Client: The target is a barstar (barnase inhibitor) domain-containing protein from Ancylobacter: MGAVCGIEKQRTASMTALIPDWTEVAAFFEPDGRLRDLYVLDAGPDGWQAVIDGLRALDPPAVFEIDGEPGLMPDRIEDVFAVWKRASPSLRWHAGNVVINLHFFRSDDIEFDIDPSDVCEPEDWQALGRFMLWLAGRAQRPVILTPENKPDDILLFCRGAGAAIEVNLTTED

The starting nanobody, with each chain numbered sequentially, is: QVQLVETGGGLVQPGGSLRLSCTASGFTSSNGLYTWYRQAPGKQRELVAVIEGPDGTTNYTDSVRGRFTISRDNTKNMVYLQMNSLKPEDTAVYYCNVLTATSWGQGTQVTVSS

Structure prediction before any mutation:
């Protein structure tokens, strides 16, 4: 956004790094018996289509599964959602050592989960961070990381394509 | 397997320019995410520039914004970093990386010294 006289100041800390340093985020990945969720917010059909097209084009590609067995992912997102009429679709990919599971639960938001125990070194976090940036760029939408099933408890966020990942400094208190 | 080879580093005076290149193999370059990182002695590797998405959206850390330009050539699986107005604090080994990489290249040393 352009500068307008009398407008709110930007927070300096949020503009110093594209992916926050591991020491800033490591606590979010302490194992506690629960997963962590990534959401692409308000992706809609266009955002969904962009993301699945991107995942299909990776080399190696993400693995699409139907009832836990590898299968061919339909080209169109509406056809992927239609699989639910007969079976349970899902998709799995690896950001380095981090296993990322995509679920086709909702047509508005895109939901992934990860096991926090996969994110135990700075390189694991950098790989996940690159994935968050990629998602935001593909979908042209905000991407957030949260505790399992707590989409309102935002730990990390990327505001959209071209944005840095930010630590949510207003959580917890 | 993604393999990364960085070239173009060297010794330059402050205010000088260098153009780094990265050859990436073992992946498709279309719609991918390409990055440049740097690692100064005694510091962790930091992301300094990213180019992503079909439209080639870019971002940079504040310390290099306006001086460095990331670009890519999808037909050659090449990624570039044009570095202008170099400063001593830019001294580091520079590495490229991509979304699907599982390892780092050897990097290319950039030294900015008078």
């Amino acid at each position: 956004m352009g500068a307008v006289c009398g407008i709110e100041k930007q927070r300096t800390a949020s503009m110093t790094a594209l992916i926050p340093d591991w020491t800033e985020v490591a606590a979010f990945f302490e194992p506690d018996g629960r997963l962590r969720d990534l959401y692409v917010l308000d992706a809609g059909p266009d955002g969904w289509q962009a993301v699945i097209d991107g995942l299909r084009a990776l080399d190696p590609p993400a693995v699409f599964e139907i009832d836990g067995e590898p299968g061919l992912m339909p080209d169109r997102i509406e056809d992927v959602f239609a699989v639910w009429k007969r079976a349970s679709p899902s998709l799995r990919w690896h950001a380095g050592n981090v296993v990322i599971n995509l679920h086709f639960f909702r047509s508005d938001d895109i939901e992934f989960d990860i096991d926090p125990s996969d994110v135990c070194e700075p390189e694991d976090w950098q790989a996940l961070g690159r994935f968050m940036l990629w998602l935001a760029g593909r979908a042209q939408r905000p991407v957030i990381l949260t505790p399992e099933n707590k989409p309102d408890d935002i730990l990390l966020f990327c505001r959209g394509a071209g944005a840095a990942i930010e630590v949510n400094l207003t959580t917890e208190d | 397997q993604v393999q990364l080879v960085e070239t173009g580093g060297g010794l330059v005076q402050p205010g000088g320019s260098l153009r780094l290149s990265c050859t990436a193999s073992g992946f498709t370059s279309s719609n991918g995410l390409y990055t440049w990182y740097r690692q100064a002695p005694g510091k962790q590797r930091e992301l300094v520039a990213v180019i992503e998405g079909p439209d080639g959206t870019t971002n940079y850390t504040d310390s290099v914004r306006g001086r460095f330009t990331i670009s890519r050539d999808n037909t050659k699986n090449m990624v570039y970093l044009q570095m202008n107005s170099l400063k001593p604090e830019d001294t580091a080994v520079y590495y490229c990386n991509v979304l699907t990489a599982t390892s780092w290249g050897q990097g290319t040393q950039v030294t900015v010294s008078s």

Consultant: The structures and binding effects here are model predictions, so experiments might show something different.

Client: What happens with the nanobody replacements G26K and N31D in CDR1, plus T57I in CDR2?

Consultant: This variant is predicted to bind more tightly and becomes the current lead. K26 forms a salt bridge with target D59, where glycine has no stable contact. D31 trades asparagine's backbone hydrogen bond with target W134 for a salt bridge with R138, and I57 rests against target A161, which threonine only grazes. Charge pairing and nonpolar contact may both help, but their shares cannot be separated.

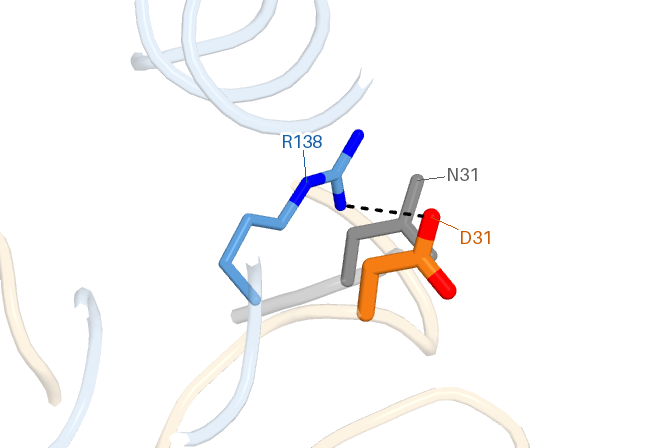
N31D is shown by target R138, with the old side chain gray, the new one orange and the target blue. These views use one predicted model apiece and draw its polar contacts as dashes; the discussion ignores those that don't recur across predictions.

Client: What about D31Y in CDR1 with N97W in CDR3?

Consultant: Predicted affinity is far lower. In the current lead, D31 pairs with target R138 and N97 lightly touches target R130. Two large aromatics remove that charge and may crowd the interface, but the variant has no reliable pose to confirm this.

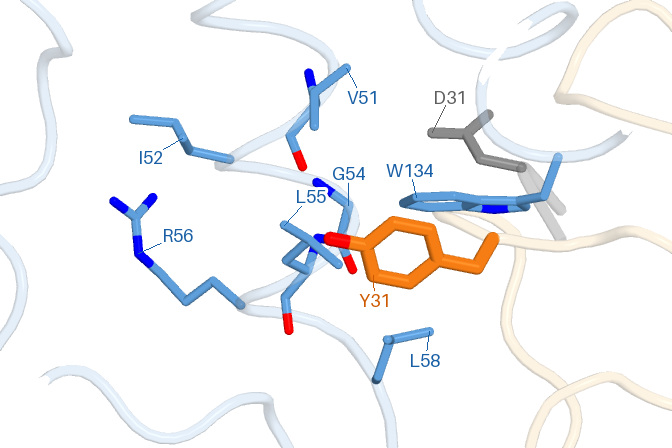
D31Y is overlaid on the earlier pose, near target residues including L55, R56 and W134.

Client: And L33G, I57V and L99N, one in each CDR?

Consultant: Together they are expected to reduce affinity sharply, and the nanobody cannot be placed with confidence. In the current lead, L33 lies against target R130, L133 and W134, L99 against W93, R130 and W134, and I57 against A161. Stripping away so much hydrophobic surface probably undermines the fit.

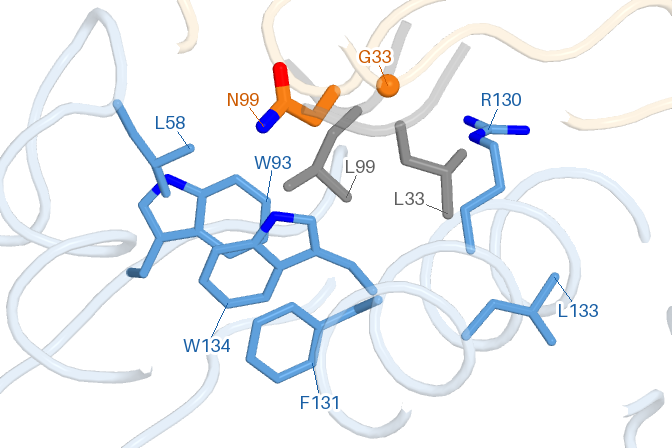
L99N and L33G are overlaid on the earlier pose, around target W93, R130, L133 and W134.

Client: Suppose K26G comes with T100A in CDR3?

Consultant: Predicted affinity is about the same, so the current lead stays. The salt bridge to target D59 goes, and alanine exchanges threonine's contact with target L58 for glancing ones with D59 and W93. Neither original contact seems essential.

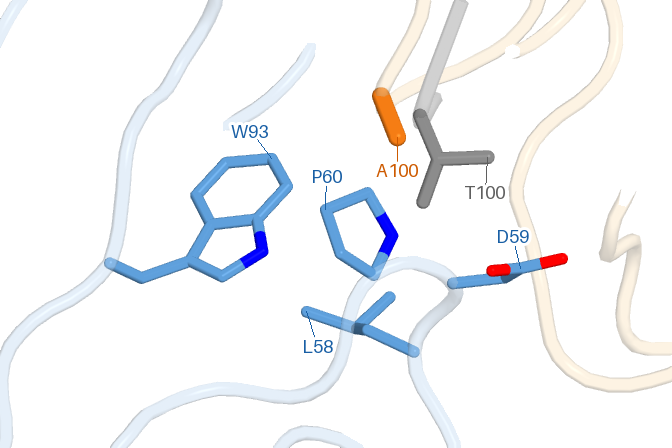
T100A appears with target L58, D59, P60 and W93.

Client: What does Y34Q in CDR1 do alone?

Consultant: It is expected to enhance affinity and is carried forward. Neither tyrosine nor glutamine makes lasting contact with the target. Binder K26 now also nestles against target D59, but the contacts do not really explain the gain, which may be indirect.

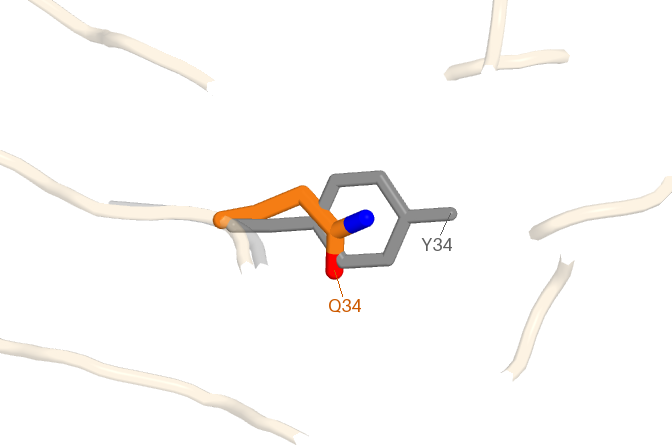
Y34Q is shown with no target residue close enough to draw.

Client: How about N97L in CDR3?

Consultant: Predicted binding is essentially unchanged, and N97 stays. Leucine sits against target R130 where asparagine only brushes it, so closer contact brings no evident benefit here.

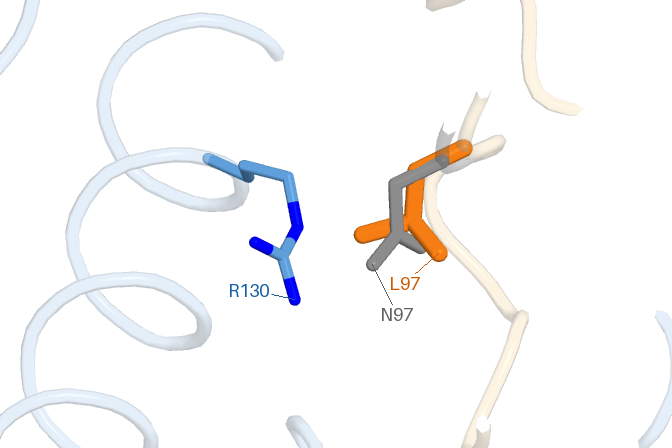
N97L is drawn beside target R130.

Client: And L99N in CDR3 by itself?

Consultant: That variant is predicted to bind more weakly. Leucine fits among target W93, R130, F131 and W134, whereas asparagine merely skims L58 and W134. A small polar amide is probably a poor partner for this aromatic patch. Binder T100 also loses target L58, and new contacts elsewhere with target D59 and R130 do not compensate.

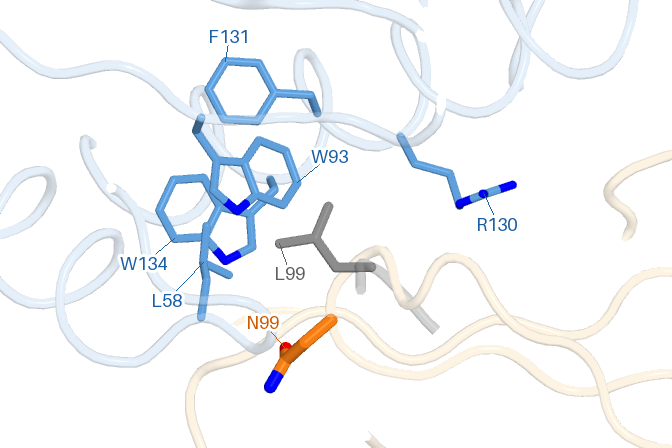
L99N is shown among target L58, W93, R130, F131 and W134.

Client: What comes of L33D in CDR1 with E52Y in CDR2?

Consultant: Predicted affinity drops steeply. Of leucine's contacts with target R130, L133 and W134, aspartate keeps only a faint one with W134. Y52 leans on target G137 and G162 but lacks glutamate's hydrogen bond to the G162 backbone. The pose shifts, breaking binder K26's salt bridge and Y37's hydrogen bond to target Q126. Placing charge against a greasy surface is a plausible cause, though the tyrosine may contribute.

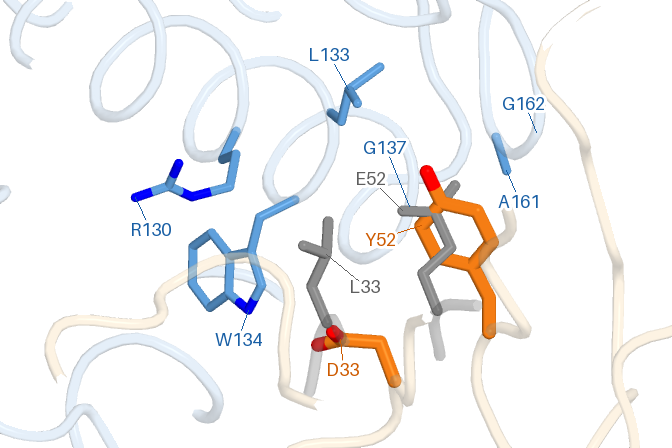
E52Y and L33D appear with target residues including L133, W134, G137 and G162.

Client: How do K26R and T35Q, both in CDR1, fare?

Consultant: The pair is expected to reduce affinity greatly, and no dependable pose emerges. Arginine preserves the charge that pairs with target D59. T35 only just reaches target R130, and the longer glutamine might not fit there, but neither replacement can be blamed individually.

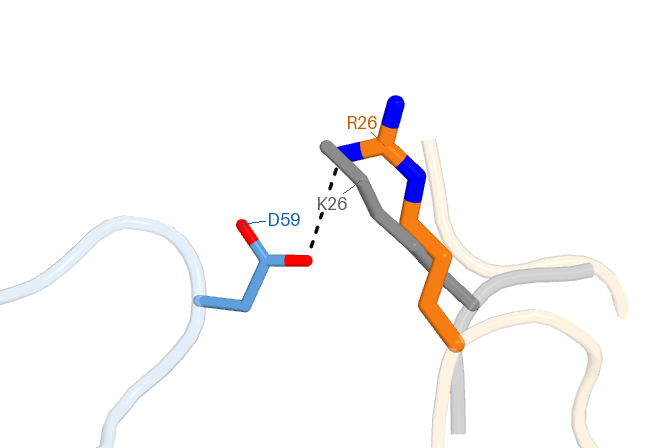
K26R is drawn next to target D59.

Client: What about D31E in CDR1 with L99W in CDR3?

Consultant: This variant is predicted to bind far more weakly, with its placement uncertain. Glutamate retains the charge facing target R138 but lengthens the reach. Tryptophan may be too large for the space leucine occupies among target W93, F131 and W134.

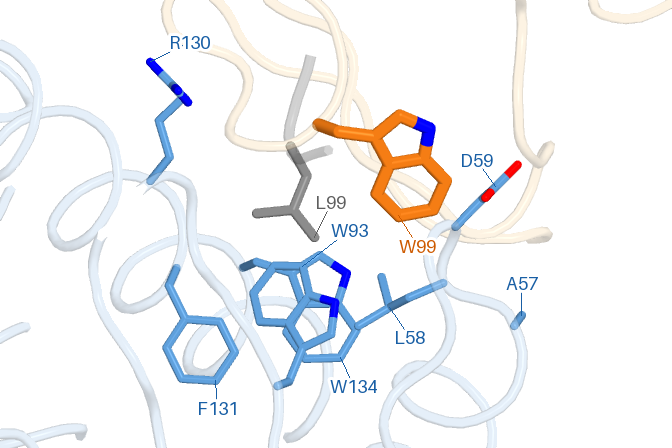
L99W is shown with target residues including L58, W93, F131 and W134.

Client: And L99F alone?

Consultant: Predicted affinity is lower, so L99 stays. Phenylalanine keeps leucine's target partners and adds L58, while binder K26 sits less snugly against target D59. The contacts give no clear explanation; perhaps a branched side chain suits the patch better than a flat ring.

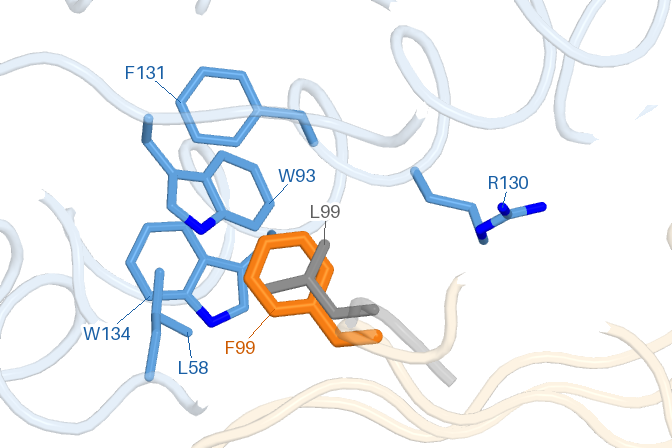
L99F appears among target L58, W93, R130, F131 and W134.

Client: What if CDR1 takes K26Y, L33Q and T35Q?

Consultant: Much weaker binding is predicted, without a trustworthy pose. Tyrosine cannot form the salt bridge to target D59, and Q33 puts a polar group where leucine meets target L133 and W134. T35Q, near target R130, again accompanies a large loss, though never in isolation.

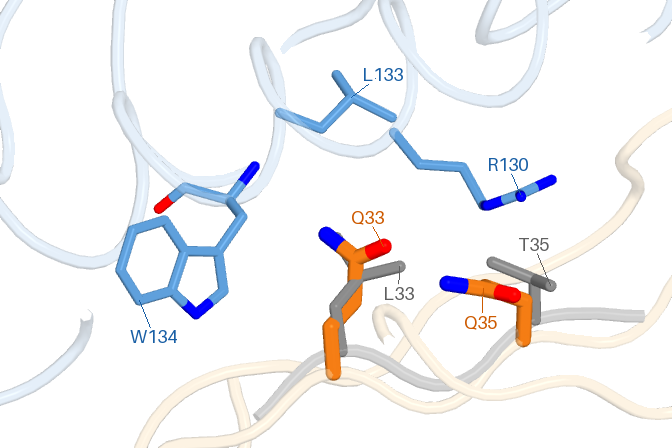
L33Q and T35Q are drawn with target R130, L133 and W134.

Client: How about E52T in CDR2 with V98I in CDR3?

Consultant: Predicted affinity is higher, and both replacements join the current lead. Threonine gives up the hydrogen bond to the target's G162 backbone and lightly touches L133, W134, G137 and G162. I98, like valine, only grazes target R130, and binder L99 loses its contact with that arginine. These contacts do not account for the gain. Removing a charge beside nonpolar surface might help, as might a subtle adjustment of CDR3.

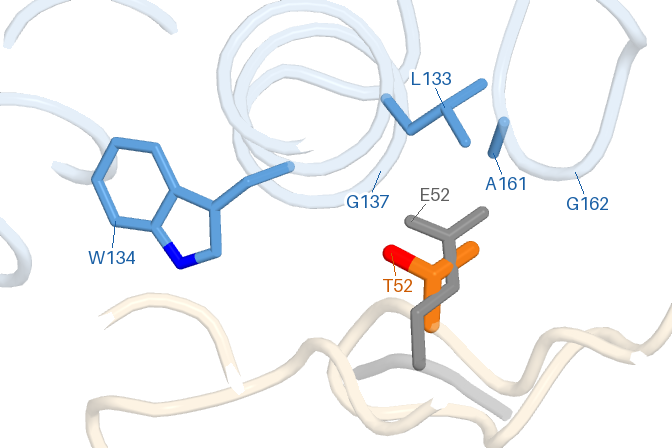
E52T is shown near target L133, W134, G137, A161 and G162.

Client: What do V50I and I57L in CDR2 do?

Consultant: They leave predicted affinity about level and are not kept. I50 retains target L18 and adds L133, L57 still meets target A161, and binder D62 loses target T16. These similar hydrophobic side chains appear tolerated together.

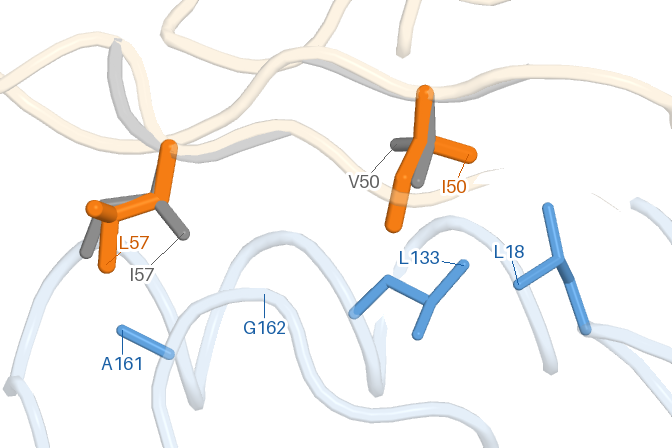
V50I and I57L appear with target L18, L133, A161 and G162.

Client: And G53Y in CDR2 with T100L in CDR3?

Consultant: A large reduction in affinity is expected. Glycine lies just within reach of target G137, while tyrosine finds no steady partner. L100 keeps target L58 and gains W93, but binder L99 loses both. The new leucine may displace its neighbor, or CDR2 may need glycine's flexibility.

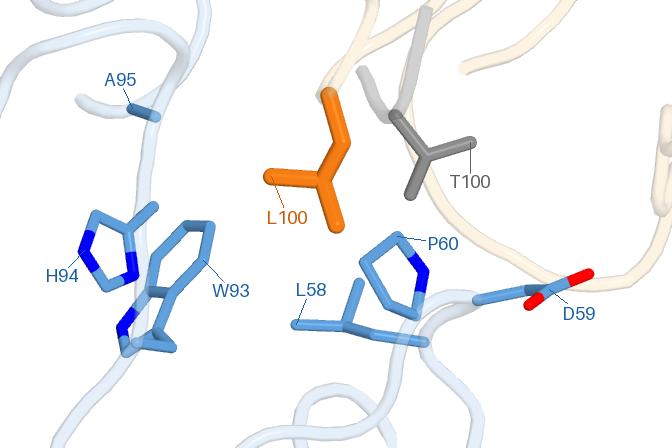
T100L is drawn with target residues including L58, D59 and W93.

Client: What about K26G and L33I in CDR1 with D55G in CDR2?

Consultant: This variant is predicted to bind much more weakly. The salt bridge to target D59 disappears, although binder F27 gains contact there. D55's faint touch on target Q140 goes, and binder L99 loses target L58. I33 keeps leucine's partners. Since K26G is tolerated alongside T100A, isoleucine's different branching or a looser CDR2 may matter more, but the contacts cannot settle it.

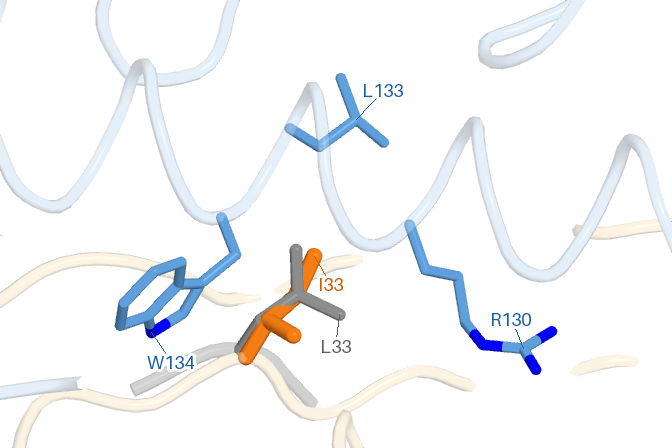
L33I is shown against target R130, L133 and W134.

Client: Which design comes out best overall?

Consultant: The one carrying G26K, N31D, Y34Q, E52T, T57I and V98I. It is predicted to bind far more tightly than the start, with a confidently modelled interface: QVQLVETGGGLVQPGGSLRLSCTASKFTSSDGLQTWYRQAPGKQRELVAVITGPDGITNYTDSVRGRFTISRDNTKNMVYLQMNSLKPEDTAVYYCNILTATSWGQGTQVTVSS

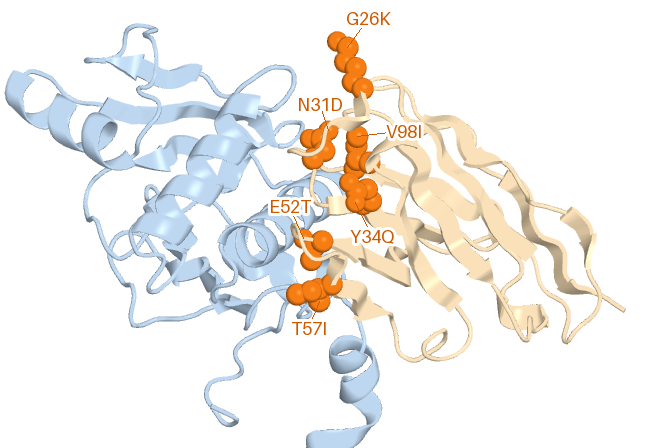
The final complex shows the target in pale blue and the binder in pale orange, with side chains that differ from the start as orange spheres.

Client: So what does this target want from a binder?

Consultant: The predictions favor a hydrophobic center, with binder L99 against target L58, W93, F131 and W134, and binder L33 against R130, L133 and W134. Leucine outperforms both asparagine and phenylalanine at 99, while the case for L33 rests on combined replacements.

Around that center, binder Y37 hydrogen-bonds to target Q126 and R130, and binder N59 to the G162 backbone. Binder L47, V50 and T61 cover target L18, an aliphatic residue at 57 meets target A161, and binder W104 rests on target E123. Complementary charges at binder 26 and 31 may help, but K26 appears dispensable in one variant, and D31's salt bridge is not among the final design's main contacts.

The predictions also favor Q34, and T52 together with I98. They disfavor polar or aromatic replacements at 99, and combinations that disturb L33 or add bulk at binder 35 or 53.